# Nanobody variants against a phenylalanine--tRNA ligase domain

The target is the tRNA-binding domain of the phenylalanine--tRNA ligase beta subunit from Dehalococcoides mccartyi.

Target sequence: KDKWPNVYVGQIMEVNRHPNADRLVLVKVDWGQGQETVVTGAPNCKAGDKVVFARTGAVLIDGHNGKEMVLKPAVLRGVESCGMVCSERELGLSDEHEGILILPADAPVGMLAS

Starting nanobody, numbered sequentially along the chain: QVQLVESGGGLVQAGGSLRLSCAASGSISSIGGMGWYRQAPGKQRELVAVIDDEGSTYYADSVEGRSTISSDNAKNTVYLQLSSLKPEDTAVYYCNAEFFLGSTYNAAASYWGQGTQVTVSS

Co-folded model of the target and the binder:
Amino acid sequence: KDKWPNVYVGQIMEVNRHPNADRLVLVKVDWGQGQETVVTGAPNCKAGDKVVFARTGAVLIDGHNGKEMVLKPAVLRGVESCGMVCSERELGLSDEHEGILILPADAPVGMLAS
Amino acid sequence: QVQLVESGGGLVQAGGSLRLSCAASGSISSIGGMGWYRQAPGKQRELVAVIDDEGSTYYADSVEGRSTISSDNAKNTVYLQLSSLKPEDTAVYYCNAEFFLGSTYNAAASYWGQGTQVTVSS
């Protein structure tokens, strides 16, 4: 059964420094029906890569307690983040969390991830 | 769930000082940063200062040199010391907590206090 409503294959279009935080970046993601900018501290975001993009409303795993959590809009150091580029841990796939999950280059942007 | 309670606001004369406090409770282990925003009448909410879980700080240009943000981890409390206050510092000051999922530094939510009024009279 599809466990990940609101979670899509996306493509990173840009990665820019956060104006107010050295360890954060702004990542623009094309998710097929539009683009969103998210704020993340993940070290492995690169333009062109295919990623797992969760929209606001997606249910993800909180790695601190293992419980499900609904993704909400957040403000991080003055910049709004509307979505998330996910690691395997947040998707419940493994404990891997040193970076975001990178999909094969041929992953189709806009498809629901599953 | 994170609850944030601000205190320390009030009426002060220009040139004076105030110390704002924000106490966090609830699921606080996931907080990766806390800070202060303010909103003056007719203006958008703006960042004032932030301190992260490693102690790194950021200040908006409008308060740099006149403010200090600090944390007391034992009390889960963040403080904002404002000095040399000006009438343009009049605003509602909101505490903010950045809630992270604990991997790749991906934030899942922001939590806000109800705000504390700071009024600087000339």

All structures and binding outcomes here are computed predictions, and none comes from an assay.

## G32W+S103E

G32W+S103E leaves predicted affinity about the same. In the binder's CDR1, W32 packs against target R23, L24 and R77, where glycine hardly reached. In CDR3, E103 rests on target H97 but gives up serine's hydrogen bond to target E90. Other contacts shift too, so gains and losses may cancel. The starting design remains the parent sequence.

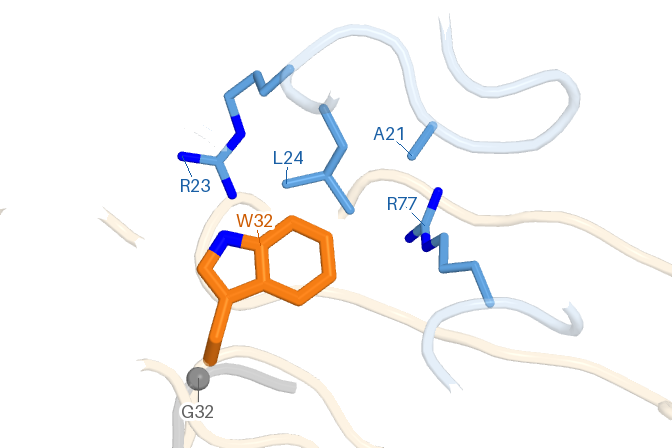
G32W near R23, L24 and R77, with the old side chain gray, the new one orange and target residues blue. Here and below, any dashes link polar atoms that lie close in one sampled model; some don't hold up in repeat predictions, and the text doesn't count them.

## V50Q+E54D

Predicted affinity is higher with V50Q+E54D, which becomes the parent sequence. Both CDR2 positions keep their roles: Q50 lies against target R77, and the shorter D54 retains the salt bridge to target R23. Binder Y58 gains packing on R77, while binder E98 loses its salt bridge there. Polar glutamine may suit this charged patch, but neither change is tested alone.

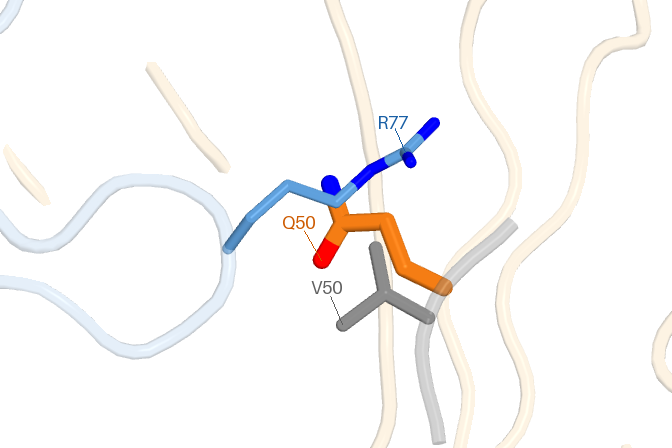
V50Q beside target R77.

## A108G+Y111K

A108G+Y111K is predicted to weaken binding sharply. In the parent sequence, CDR3 residue A108 touches target M69 and forms a backbone hydrogen bond with target K72, while Y111 only grazes them. The variant has no reliable pose from which to read new contacts.

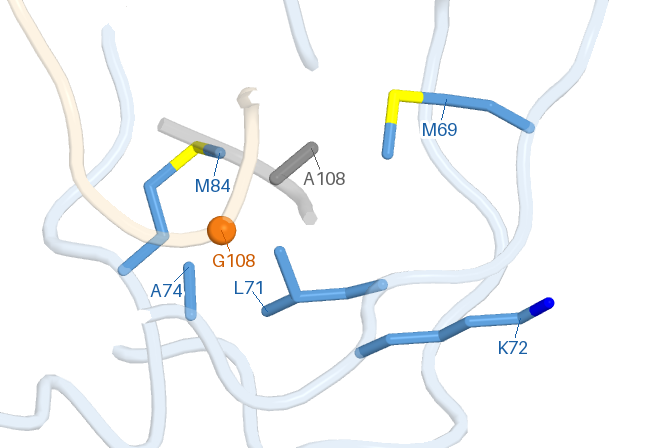
A108G with target M69, L71, K72, A74 and M84.

## A108G

A108G alone is expected to reduce affinity, though less severely. Glycine keeps the backbone bond to target K72 but loses the M69 packing, and binder L101 loses its backbone bond to target G63. Removing the methyl group may loosen the loop here. The milder loss suggests that Y111K added to the previous drop.

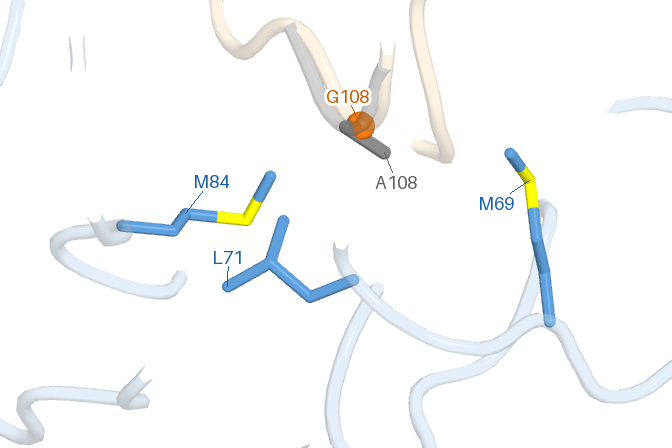
A108G near target M69, L71 and M84.

## F99Y+A108P

F99Y+A108P is inferior by the score. In CDR3, Y99 stays on target M69 and adds a hydrogen bond to target D62. P108 keeps alanine's contacts and also reaches target M84. However, the bond between binder L101 and target G63 disappears again, so a shifted loop may outweigh the local gains.

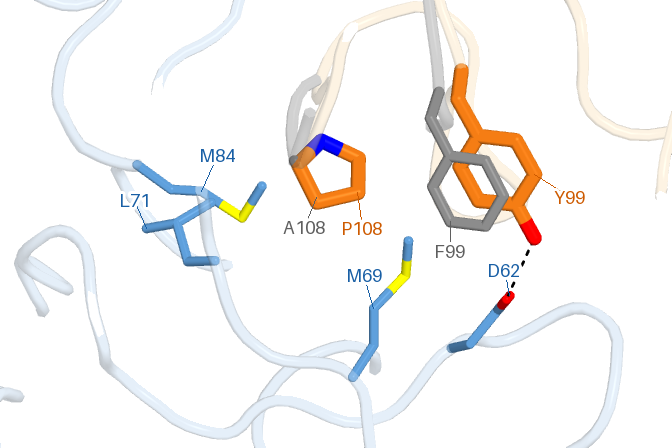
F99Y+A108P with target D62, M69, L71 and M84.

## G102T

With G102T, predicted affinity is essentially unchanged. This CDR3 glycine only skims target H64 and E90, whereas threonine packs against R89, E90 and H97 and hydrogen-bonds to E90. The added contacts bring no evident benefit, and the change is not kept.

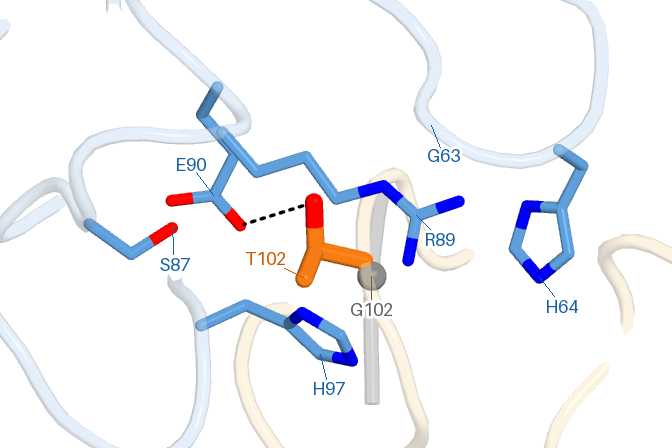
G102T among target H64, R89, E90 and H97.

## F99V+A108P

Predicted affinity is much lower for F99V+A108P, and its pose is uncertain. Proline with tyrosine at binder position 99 cost less, which suggests that an aromatic ring covers target M69 better than a short, branched valine can.

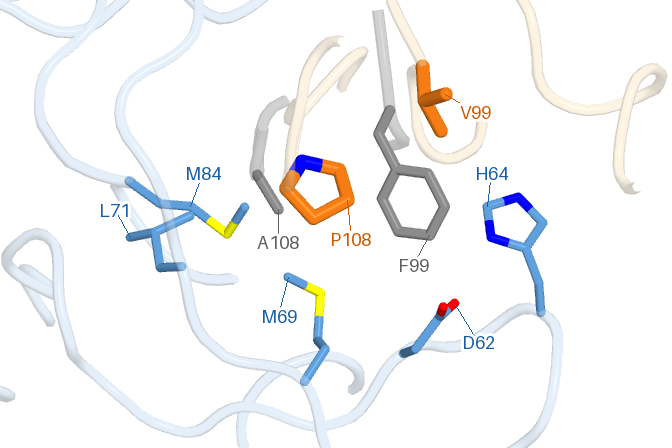
F99V+A108P near target D62, M69, L71 and M84.

## D52Q

D52Q scores about level with the parent sequence and is not kept. The CDR2 aspartate forms salt bridges with target R23 and R77, while neutral glutamine just brushes R77. Binder Q50 picks up a hydrogen bond to R77, which may compensate.

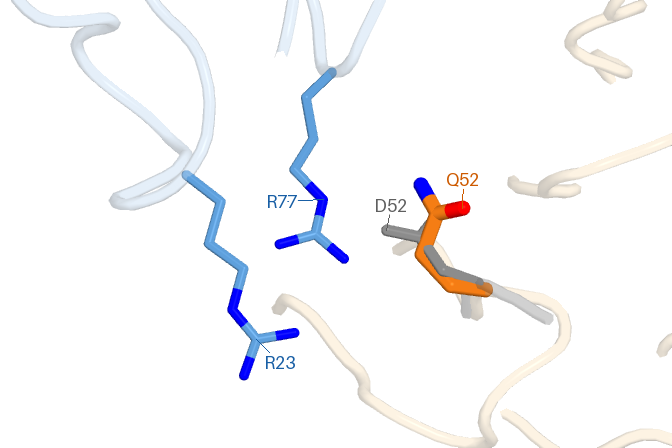
D52Q beside target R23 and R77.

## Y58W+Y111S

Y58W+Y111S is expected to reduce affinity greatly. In CDR2, W58 still touches target N20 but loses tyrosine's hydrogen bond to it and the packing on R77. S111 makes no lasting contact, and binder F99 and L101 lose packing on target M69 and L60, respectively. Y111 may support CDR3 despite its marginal contact, but either change could be responsible.

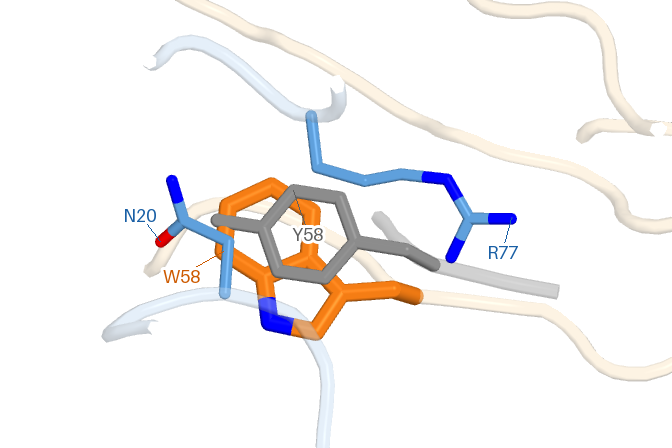
Y58W with target N20 and R77.

## D52E+Y58N

D52E+Y58N is far inferior by the score. Binder E52 keeps a salt bridge to target R77 but not R23, and N58 scarcely reaches target N20. Since D52Q shed its salt bridges at little cost, the missing tyrosine is the likelier cause, although this variant does not isolate it.

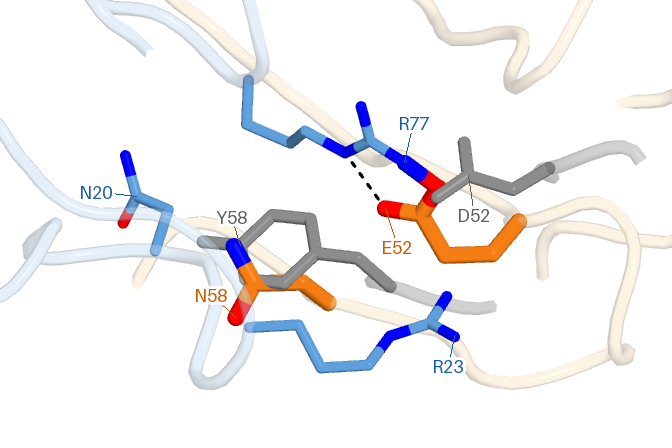
D52E+Y58N near target N20, R23 and R77.

## S103N+N106Y

S103N+N106Y is predicted to weaken binding greatly, and no dependable pose emerges. Binder S103 has little target contact in the parent sequence, but N106 in CDR3 hydrogen-bonds to target T40, E90 and the V85 backbone while packing on M84. A bulky tyrosine probably cannot reproduce that compact polar network.

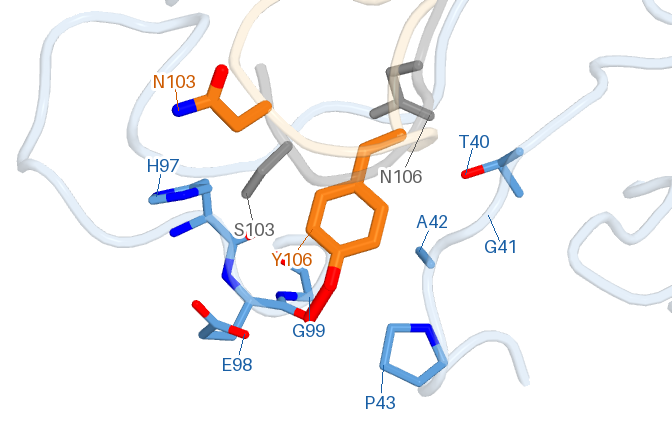
S103N+N106Y near target T40, G41, H97 and E98.

## S56Y+Y58R

Predicted affinity falls steeply with S56Y+Y58R. These CDR2 changes remove the serine that hydrogen-bonds to target R77 and the tyrosine that lies on N20 and R77. Crowding or repulsion from the target's arginines is plausible, but the pose is too uncertain to tell.

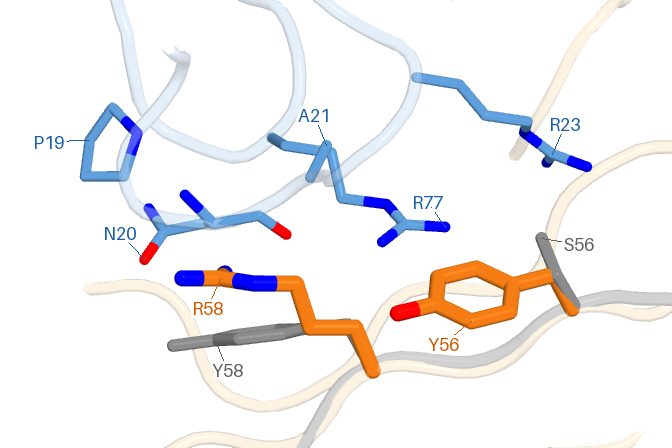
S56Y+Y58R laid onto the parent sequence's pose, with target N20, R23 and R77.

## S56D+A107F

S56D+A107F gives much lower predicted affinity. Despite its complementary charge, binder D56 does not hold serine's contact with target R77. In CDR3, F107 keeps alanine's packing on target L76 and extends to L24, while binder L101 loses its bond to G63. The large ring may displace the loop.

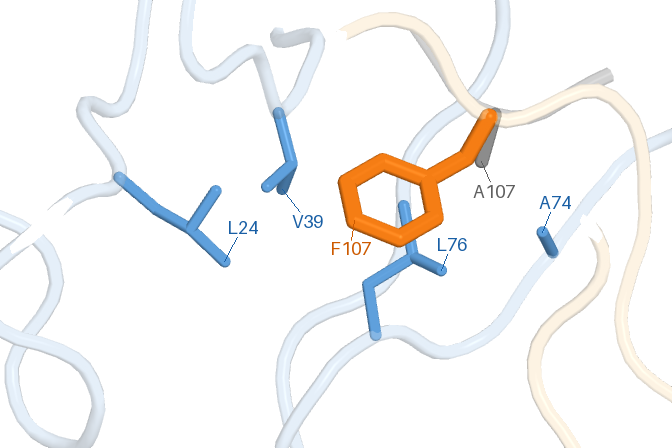
A107F among target L24, V39, A74 and L76.

## T104I

T104I is expected to enhance affinity and becomes the parent sequence. Neither threonine nor isoleucine at this CDR3 position contacts the target consistently in this comparison, so the contacts do not explain the gain.

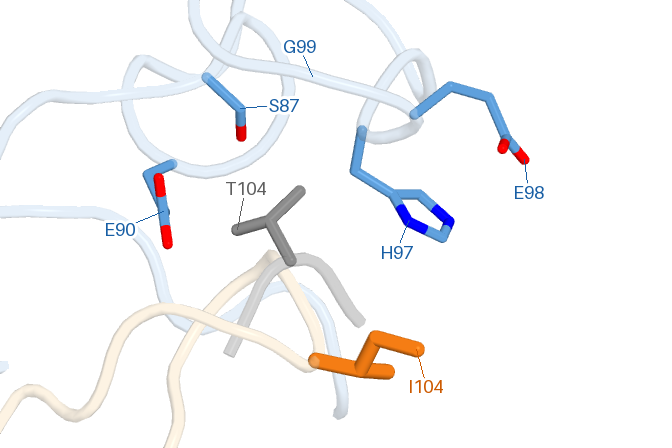
T104I near target E90, H97, E98 and G99.

## Y58K+G102Q

Y58K+G102Q is predicted to weaken binding severely and yields no trustworthy pose. In the parent sequence, binder Y58 engages target N20 and R77, and the G102 backbone bonds to target R89. Lysine replaces a ring with a positive charge beside R77, a plausible liability, though glutamine could also disturb CDR3.

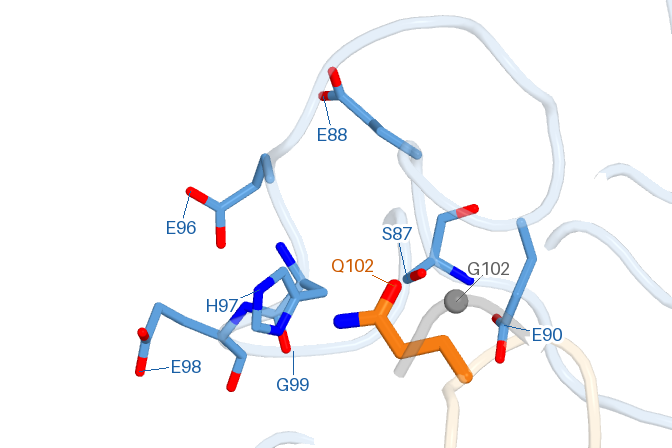
G102Q laid onto the parent sequence's pose, with target S87, E90, H97 and E98.

## F99Y+A108G

F99Y+A108G is superior by the score and becomes the parent sequence. Binder Y99 keeps the packing on target M69 and now both touches and hydrogen-bonds to D62. G108 preserves the backbone bond to target K72, and this time the L101 bond to G63 survives.

Each change appeared earlier in a variant with lower predicted affinity. With T104I present, A108 already lacks its M69 packing, so its methyl group may be cheaper to lose. The benefit could depend on the pairing, this background or both.

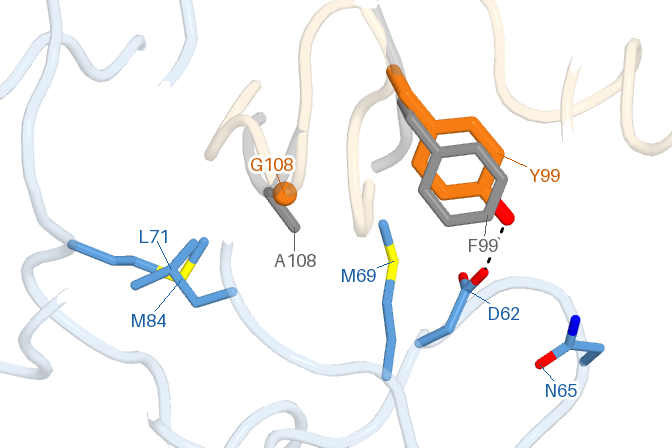
F99Y+A108G with target D62, M69, L71 and M84.

## S56R+S103K

S56R+S103K is expected to reduce affinity. Binder R56 trades serine's hydrogen bonds to target R77 for a salt bridge with D22. K103 pairs with target E98 and packs on H97, but loses serine's bond to the H97 backbone. Binder D54 also loses its salt bridge to R23, so the new charge pairs may not repay what they displace.

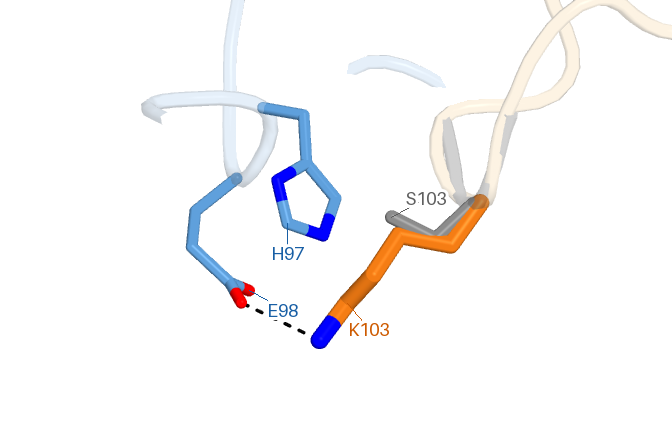
S103K beside target H97 and E98.

## L101F+S110R

Predicted affinity is far lower with L101F+S110R, which cannot be placed with confidence. In CDR3 of the parent sequence, L101 nestles against target L60, D62, M84 and E90, while S110 touches A74 and bonds to the V75 backbone. Either larger side chain could overfill its site.

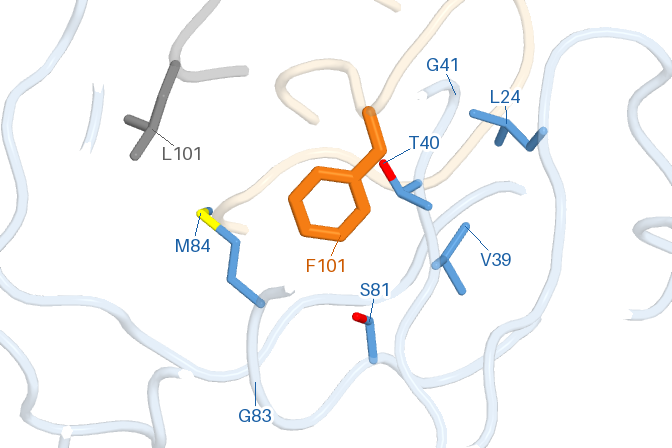
L101F laid onto the parent sequence's pose, with target L24, V39, T40 and M84.

## The overall best design

The best design carries V50Q+E54D+F99Y+T104I+A108G. Its predicted affinity is much higher than that of the starting nanobody, and its interface is modelled with confidence.

Final sequence: QVQLVESGGGLVQAGGSLRLSCAASGSISSIGGMGWYRQAPGKQRELVAQIDDDGSTYYADSVEGRSTISSDNAKNTVYLQLSSLKPEDTAVYYCNAEYFLGSIYNAGASYWGQGTQVTVSS

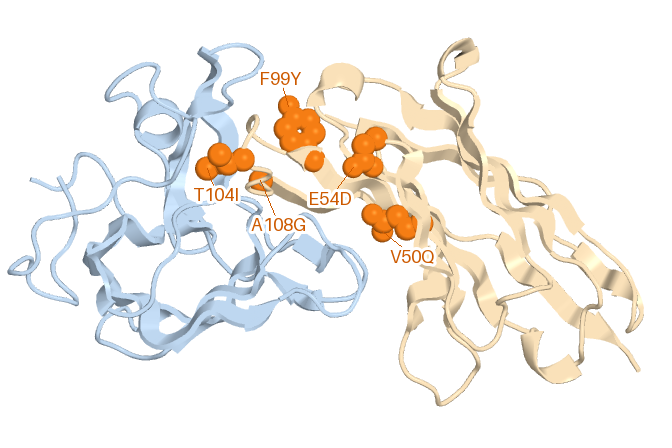
The final complex, with the target pale blue, the binder pale orange and side chains that differ from the start as orange spheres.

## What this target wants from a binder

Around target R23 and R77, the predictions favor an acidic and polar CDR2. Binder D52, D53 and D54 supply negative charge, though D52 tolerates glutamine, and Q50 and the small S56 meet R77. Y58 lies on target N20 and R77. Every variant replacing it has far lower predicted affinity, although each also carries another change. Framework Y37, L47 and W112 cover the patch at target V75 and G78.

In CDR3, the models favor an aromatic residue at 99 over target M69, with tyrosine also reaching D62. They retain leucine at 101 against L60 and M84, and asparagine at 106 for T40, V85 and E90. Isoleucine is preferred to threonine at 104, and in the final model it packs on target A42, E98 and G99 and makes backbone bonds to G41 and A42. Positions 107, 108 and 110 stay small along target K72 to L76, with glycine at 108 favored only alongside Y99 and I104.

The predictions argue against bulkier residues at binder positions 101, 106, 107 and 110, positive charge at 56 or 58, and replacing Y111, though all of that evidence comes from paired changes. They also favor preserving the backbone bond from L101 to target G63 over adding new side-chain contacts.